Q: A methionine on a short helix of the target, ferrous iron transport protein A from Betaproteobacteria, sits against this nanobody. What surrounds it?

The target sequence is: MKSPAHLQTNPSLPTQPVFPLSMASEGARVRVVSFVNGGAFNRRLTEIGINIGAELIVRQCQCGGMVLMRGNARIAIGFGMAHKIAVSPVEP

The starting nanobody is: QVQLVESGGGLVQAGGSLRLSCAASRRTSNIVVMAWFRQAPGKEREFVAKIEWEDDSTTYGDSVKGRFTISRDKGKNTVYLQMDSLKPEDTAVYYCAALDKLIIGGGLRYEFYWGQGTQVTVSS

Computed backbone of the complex, before any changes:
């Protein structure tokens, strides 16, 4: 069931959508909003530097996965994990 | 507001082929990327393929690489998914998704849309 709120834009205030990290283009800057699965998944991602509020830059999209930058750290993840990470765009 | 309309789903025998289409209902936005996802009964929605609008770069999920091909028609804001060598495991509702980018009053704004989905059923 889709949340009604994620489809709304406020005409007087710009809103940023939330979408799966797997949709992010090479070069995009995004912020982690939430994870589709909680608990152990969240802990594993946080341990590698992908926590709620983290800003990531997509360096590469490859077959099977993505290479991300968190600050100076390079993080590789598969699309199975990337799909479960909800992000929003960050303006430069 | 953009609406995404999928078509081309149906019933097909294993080993067969289908071609899905997804069209944006309006041409007023700048598409950044379009993608296909799928959701089989009792499973989470999973990434299938995406295509970058600017340079036609394509990316595929592991389970479909070599069998599925994503492509697009620049003039129609339409993305396609050619599905070959279909297996019963490919049975799912297939969803189109789009990320658009707009510049409004000097600010950058994104919009993201899901389609309503089209059923693909692969019989053995």
């Amino acid at each position: 069931m889709k949340s009604p709120a994620h489809l709304q834009t406020n005409p007087s205030l710009p809103t940023q959508p939330v979408f799966p990290l797997s949709m992010a283009s090479e070069g995009a800057r995004v912020r982690v909003v939430s994870f589709v699965n909680g608990g152990a998944f969240n802990r594993r991602l946080t341990e590698i530097g992908i926590n709620i509020g983290a800003e990531l830059i997509v360096r590469q999209c490859q077959c099977g996965g993505m290479v991300l930058m968190r600050g100076n750290a390079r993080i590789a993840i598969g699309f199975g994990m990337a799909h479960k990470i909800a992000v929003s765009p960050v303006e430069p | 507001q953009v609406q995404l309309v999928e078509s081309g789903g149906g019933l097909v025998q294993a080993g067969g082929s289908l071609r899905l289409s997804c069209a944006a209902s309006r041409r007023t936005s700048n598409i950044v990327v379009m993608a296909w996802f799928r959701q089989a009964p009792g499973k989470e929605r999973e990434f299938v393929a995406k295509i970058e609008w600017e340079d036609d770069s394509t990316t595929y999920g592991d389970s479909v690489k070599g069998r599925f091909t994503i492509s697009r028609d620049k003039g129609k804001n339409t993305v396609y998914l050619q599905m070959d060598s279909l297996k019963p495991e490919d049975t799912a509702v297939y969803y189109c998704a789009a990320l658009d980018k707009l510049i409004i009053g000097g600010g950058l704004r994104y919009e993201f849309y899901w389609g309503q989905g089209t059923q693909v059923t692969v019989s053995s």

A: That is target M23, surrounded by binder V33, A35, F37, A97 and F112. Numbering runs sequentially along each chain, without an antibody scheme. All structures and binding effects here are computed, and none is measured. Each mutant carries swaps in the binder and is compared with the template, the best design so far.

Q: Binder V33 touches target M23, T59 touches target F79, and L108 touches target E91. After V33Y, T59S and L108F, how well does it bind?

A: Far less well, by prediction, with no reliable pose. Tyrosine may crowd M23, but any of the swaps could be responsible.

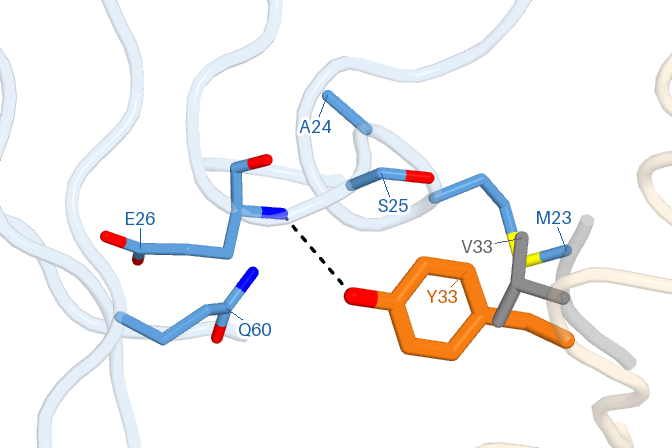
V33Y near target M23, S25 and Q60, with the old side chain gray, the new one orange and target residues blue. Each close-up shows one of several predicted models, with close polar atoms joined by dashes; the text goes by what most predictions agree on, which may be fewer bonds.

Q: Binder A35 meets target M23, T59 meets F79, and F112 lies across P17, F19, P20 and M23. How do A35P, T59I and F112L affect recognition?

A: Predicted recognition suffers badly, and no convincing complex forms. Proline may disturb the binder's strand, and leucine lacks phenylalanine's flat face.

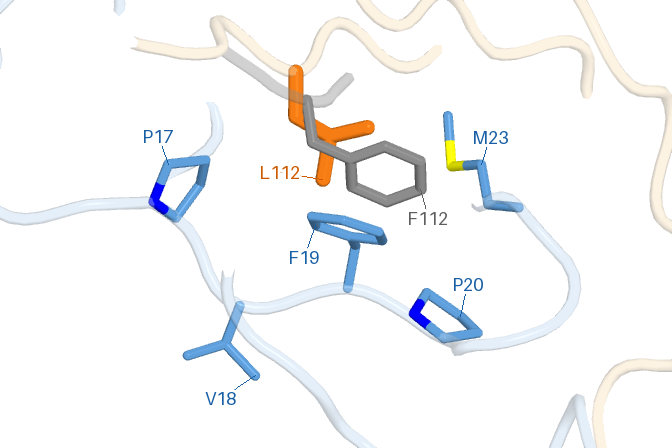
F112L beside target P17, F19, P20 and M23.

Q: Binder K50 hydrogen-bonds to the backbone of target S22 and A24 and touches C61, while E52 bonds to target S25. Do K50R, E52Q and F112M give better affinity?

A: No, much poorer predicted affinity, with the placement uncertain. Polar bonds and ring packing are disturbed together, so their costs cannot be separated.

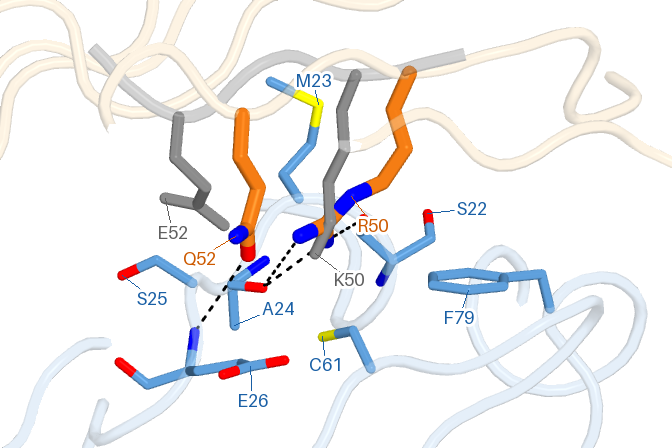
K50R and E52Q near target S22, A24, S25 and C61.

Q: Describe how A35L with L108M binds, replacing the side chains against target M23 and E91.

A: It is modelled as binding far more weakly, without a dependable pose. Position 35 plausibly has little room beside M23.

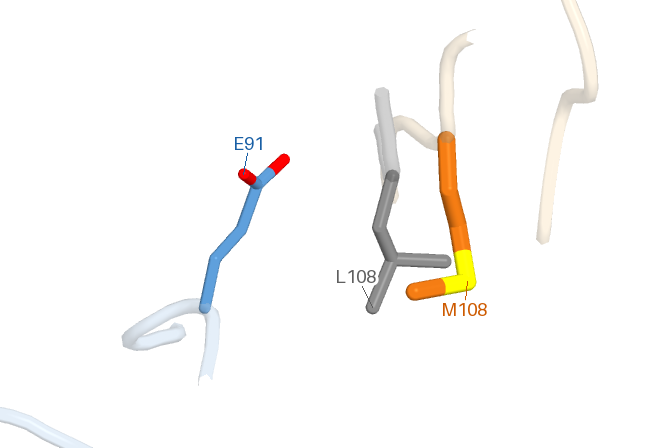
L108M near target E91, laid onto the template's pose.

Q: Binder V33 touches target M23, while T58 and G107 make no lasting contact. Is V33T, T58A and G107Y an improvement?

A: Yes, a predicted improvement, and it becomes the template. T33 still packs against target M23 and adds a hydrogen bond to S25, while A58 and Y107 find no regular partner. Threonine offers a hydroxyl at about valine's size, which may suit this polar edge, though the credit belongs to the set.

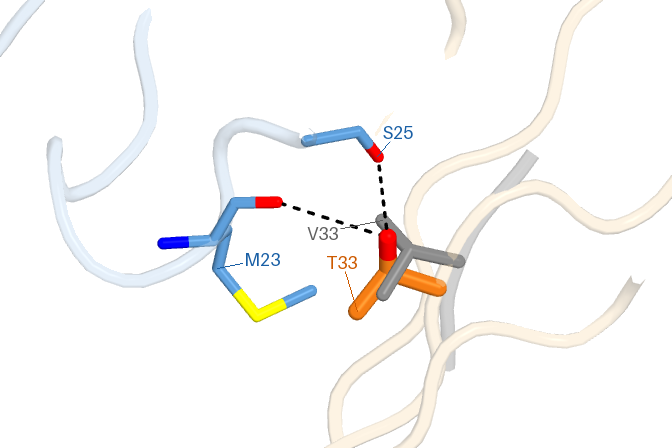
V33T beside target M23 and S25.

Q: Binder T59 rests on target F79. After T59R, how well does it bind?

A: Probably about as well, so the template stays. R59 keeps target F79, touches C61 and bonds to its backbone, but binder K50 loses C61. Gain and loss may cancel.

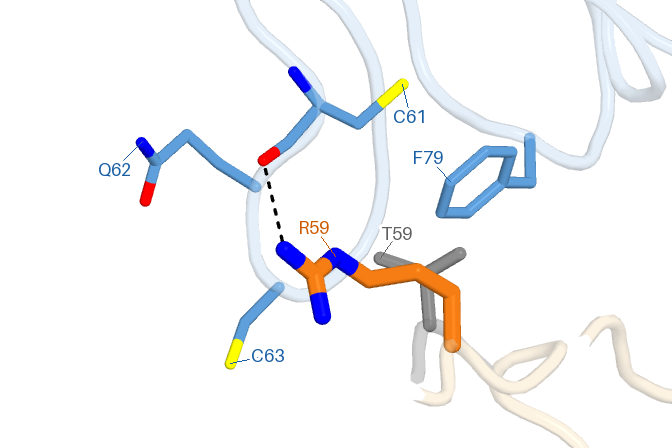
T59R near target C61 and F79.

Q: Binder R109 touches target P14, and F112 covers the patch from P17 to M23. What do R109I and F112W do to recognition?

A: It suffers greatly in the prediction, which settles on no trustworthy arrangement. Tryptophan may be too large, although losing the arginine could also matter.

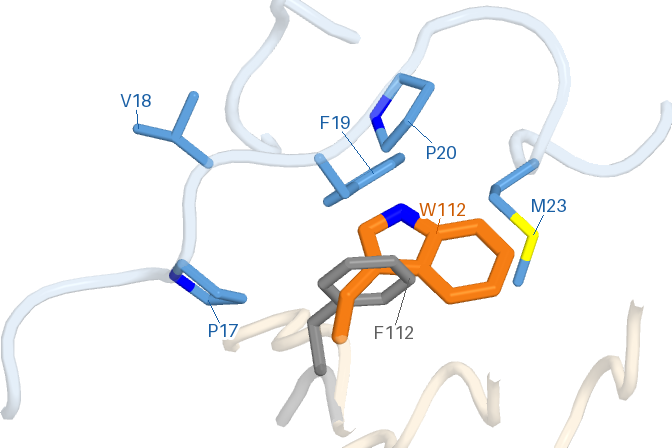
F112W near target P17, F19, P20 and M23, laid onto the template's pose.

Q: Binder D55 has no lasting target contact. Does D55R give better affinity?

A: Yes, better predicted affinity, making this the template. R55 forms a salt bridge with target E26. Binder E52 gains a bond to the E26 backbone and Y60 a backbone bond with target G64, while T33 and E52 lose their bonds to S25. Replacing a negative charge with a positive one near a glutamate likely explains the gain.

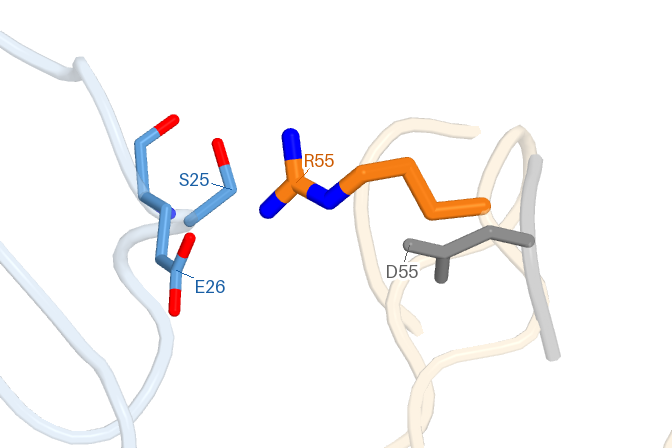
D55R near target S25 and E26.

Q: Binder L108 and Y110 make backbone bonds to target Q16. L108 also touches E91, and Y110 touches P17 and P89. Describe how L108Y, Y110L and F112V binds.

A: Far more weakly, in the model. Y108 moves to target L7, Q8 and T9, L110 keeps only P89, and V112 only F19. The Q16 bonds vanish, and binder K50 touches M23 in place of T33. Smaller side chains at 110 and 112 seem unable to cover this proline-rich surface.

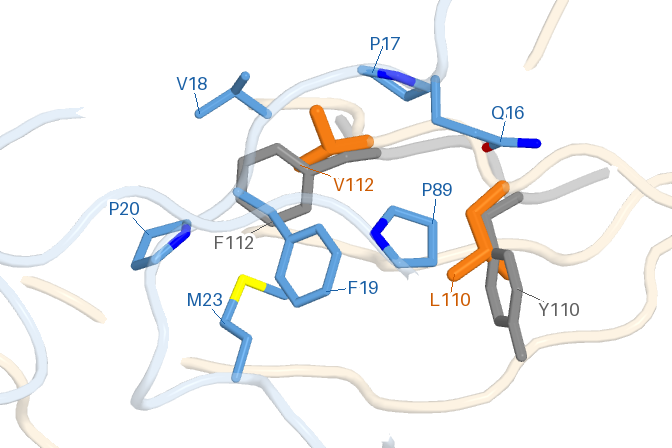
F112V and Y110L near target P17, F19 and P89.

Q: Is L108R with F112Y an improvement at those same E91 and P17-to-M23 contacts?

A: No, a predicted step backward. R108 keeps the target Q16 bond but leaves E91, despite the opposite charge. Y112 retains phenylalanine's partners, yet binder W114 loses target P20. The added hydroxyl may unsettle nearby packing.

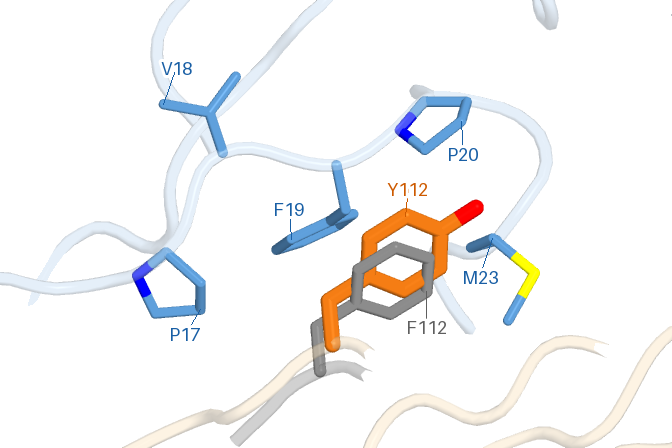
F112Y against target P17, F19, P20 and M23.

Q: Binder L99 sits against target F19. After L99M, how well does it bind?

A: Probably less well. M99 still meets F19, but binder T33 loses a hydrogen bond it has by now to the target M23 backbone. Leucine's compact branch may brace this corner better than a flexible chain.

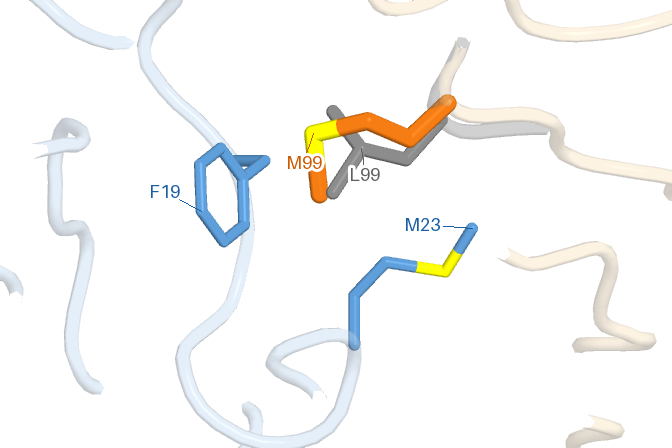
L99M beside target F19 and M23.

Q: Binder E111 only grazes target P17. How does E111G affect recognition?

A: Predicted recognition looks essentially the same, and the template stays. G111 grazes P17 too, though binder W114 loses target P20. The glutamate apparently contributes little.

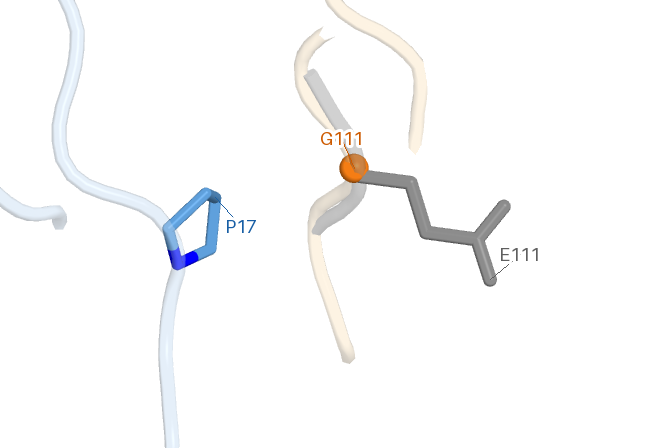
E111G near target P17.

Q: Binder L99 meets target F19, and R109 now just brushes Q16. Do L99Y and R109L give better affinity?

A: No, far poorer computed affinity. Both keep those contacts and binder K50 gains target M23, but L108 loses its backbone bond to Q16. A bulky ring at 99 may displace CDR3, though R109L could contribute.

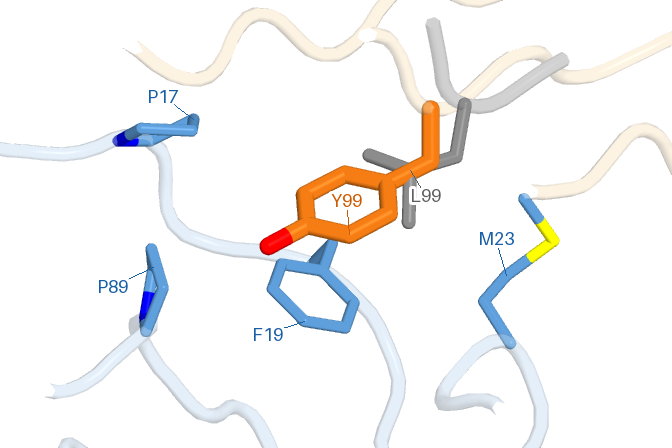
L99Y near target P17, F19, M23 and P89.

Q: Describe how A35K binds, with lysine replacing the alanine against target M23.

A: Much more weakly, by prediction, with no credible docking. This lone swap suggests that a long, charged side chain cannot fit beside M23. Small size would also fit the leucine result, while proline brings its own backbone constraints.

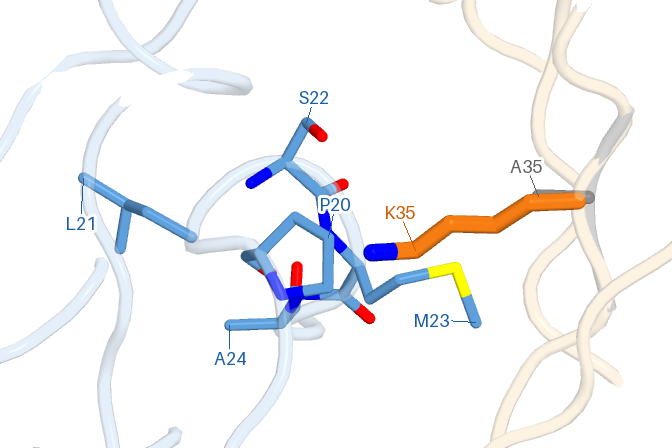
A35K near target P20, S22 and M23, laid onto the template's pose.

Q: Binder A98 skims target M23, Y107 now touches L13 and P14, and F112 holds its usual patch. Is A98N, Y107W and F112H an improvement?

A: No, roughly equal in the prediction, and nothing carries forward. N98 still skims M23, W107 keeps L13, and H112 keeps P17, F19 and M23. Binder K50 replaces T33 against M23. Histidine's modest, flat ring may stand in for phenylalanine, unless the other swaps mask a cost.

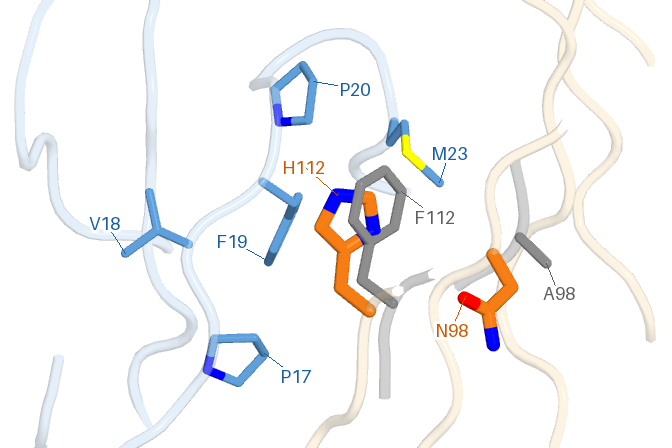
F112H and A98N near target P17, F19, P20 and M23.

Q: Binder Y107 touches target L13 and P14, and L108 meets Q16 and E91. After Y107N and L108R, how well does it bind?

A: Probably about as well, leaving the template unchanged. N107 loses its contacts, while R108 keeps the Q16 bond and trades E91 for target P92. This edge looks tolerant, hinting that F112Y caused the earlier setback with L108R.

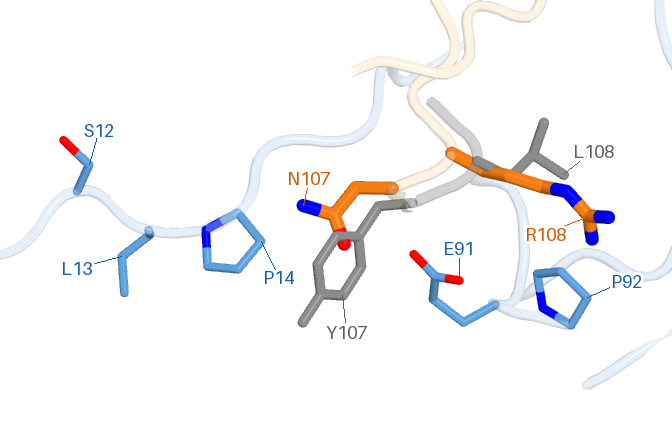
L108R and Y107N near target L13, P14, E91 and P92.

Q: What does L99D, at the contact with target F19, do to recognition?

A: Predicted recognition suffers severely, and the pose becomes unreliable. Aspartate likely gives up water with no compensating partner against that oily ring.

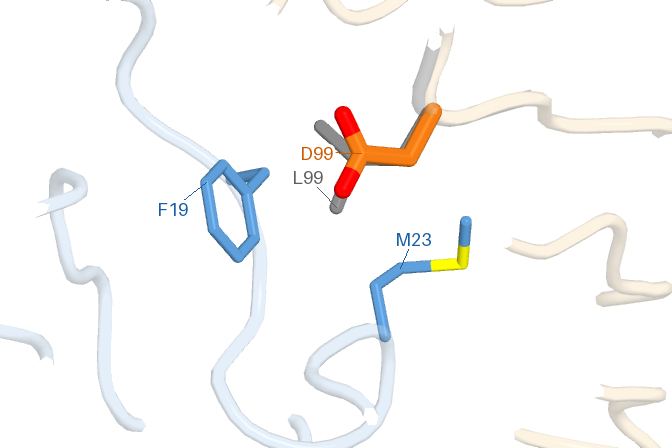
L99D near target F19 and M23, laid onto the template's pose.

Q: Binder E52 touches target S25 and bonds to the E26 backbone, and F112 lies on the nonpolar patch. Do E52Q and F112E give better affinity?

A: No, far poorer expected affinity, with no well-defined complex. A charge among these hydrophobic residues is the likelier cause, but both mutants containing E52Q lose their pose, so it remains suspect.

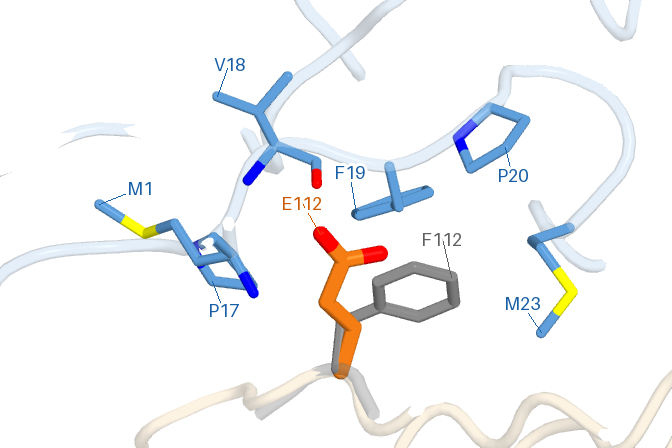
F112E near target P17, F19, P20 and M23, laid onto the template's pose.

Q: Binder T59 now touches target Q62 and F79, and E111 grazes P17. Describe how T59L with E111Y binds.

A: More tightly, by prediction, and it becomes the template. L59 adds target Q60 to those partners, while Y111 only grazes P17. Binder K50 and E52 gain hydrogen bonds to Q60. K50 leaves C61, Y60 loses its G64 bond, and R55 packs against E26 without the salt bridge. Leucine may fill the space by F79 better, but neither swap is isolated, and the earlier T59I mutant has too many other changes to settle it.

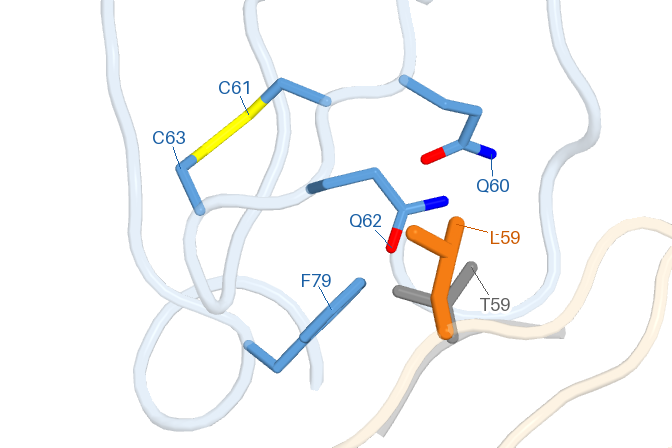
T59L near target Q60, Q62 and F79.

Q: Which design is best overall?

A: That one, carrying V33T, D55R, T58A, T59L, G107Y and E111Y. It is predicted to bind far better than the start, with a confidently modelled interface.

Its sequence is: QVQLVESGGGLVQAGGSLRLSCAASRRTSNIVTMAWFRQAPGKEREFVAKIEWERDSALYGDSVKGRFTISRDKGKNTVYLQMDSLKPEDTAVYYCAALDKLIIGGYLRYYFYWGQGTQVTVSS

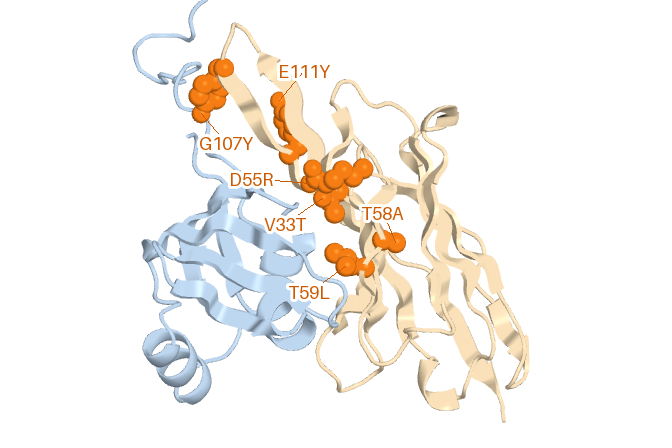
The final complex, with the target pale blue, the binder pale orange and side chains differing from the start as orange spheres.

Q: What does this target want from a binder?

A: The predictions favor a close, largely nonpolar fit around target M23, F19, P17 and P20. That means small residues at binder 33 and 35, leucine at 99 and a phenylalanine-sized ring at 112, supported by F37, A97, Y110 and W114.

Around that core, they favor keeping binder K50 and E52 for hydrogen bonds to target Q60 and the backbone from S22 to E26. Arginine at 55 suits target E26, and F47 with leucine at 59 suits F79. Binder E44 pairs with target K84, R45 bonds to H83, and CDR3 bonds to Q16. Positions 107, 108 and 111 appear more forgiving.

They disfavor charge at 35 or 99 and, less certainly because those swaps come in groups, bulk at 33 or 35 and a non-aromatic or oversized side chain at 112.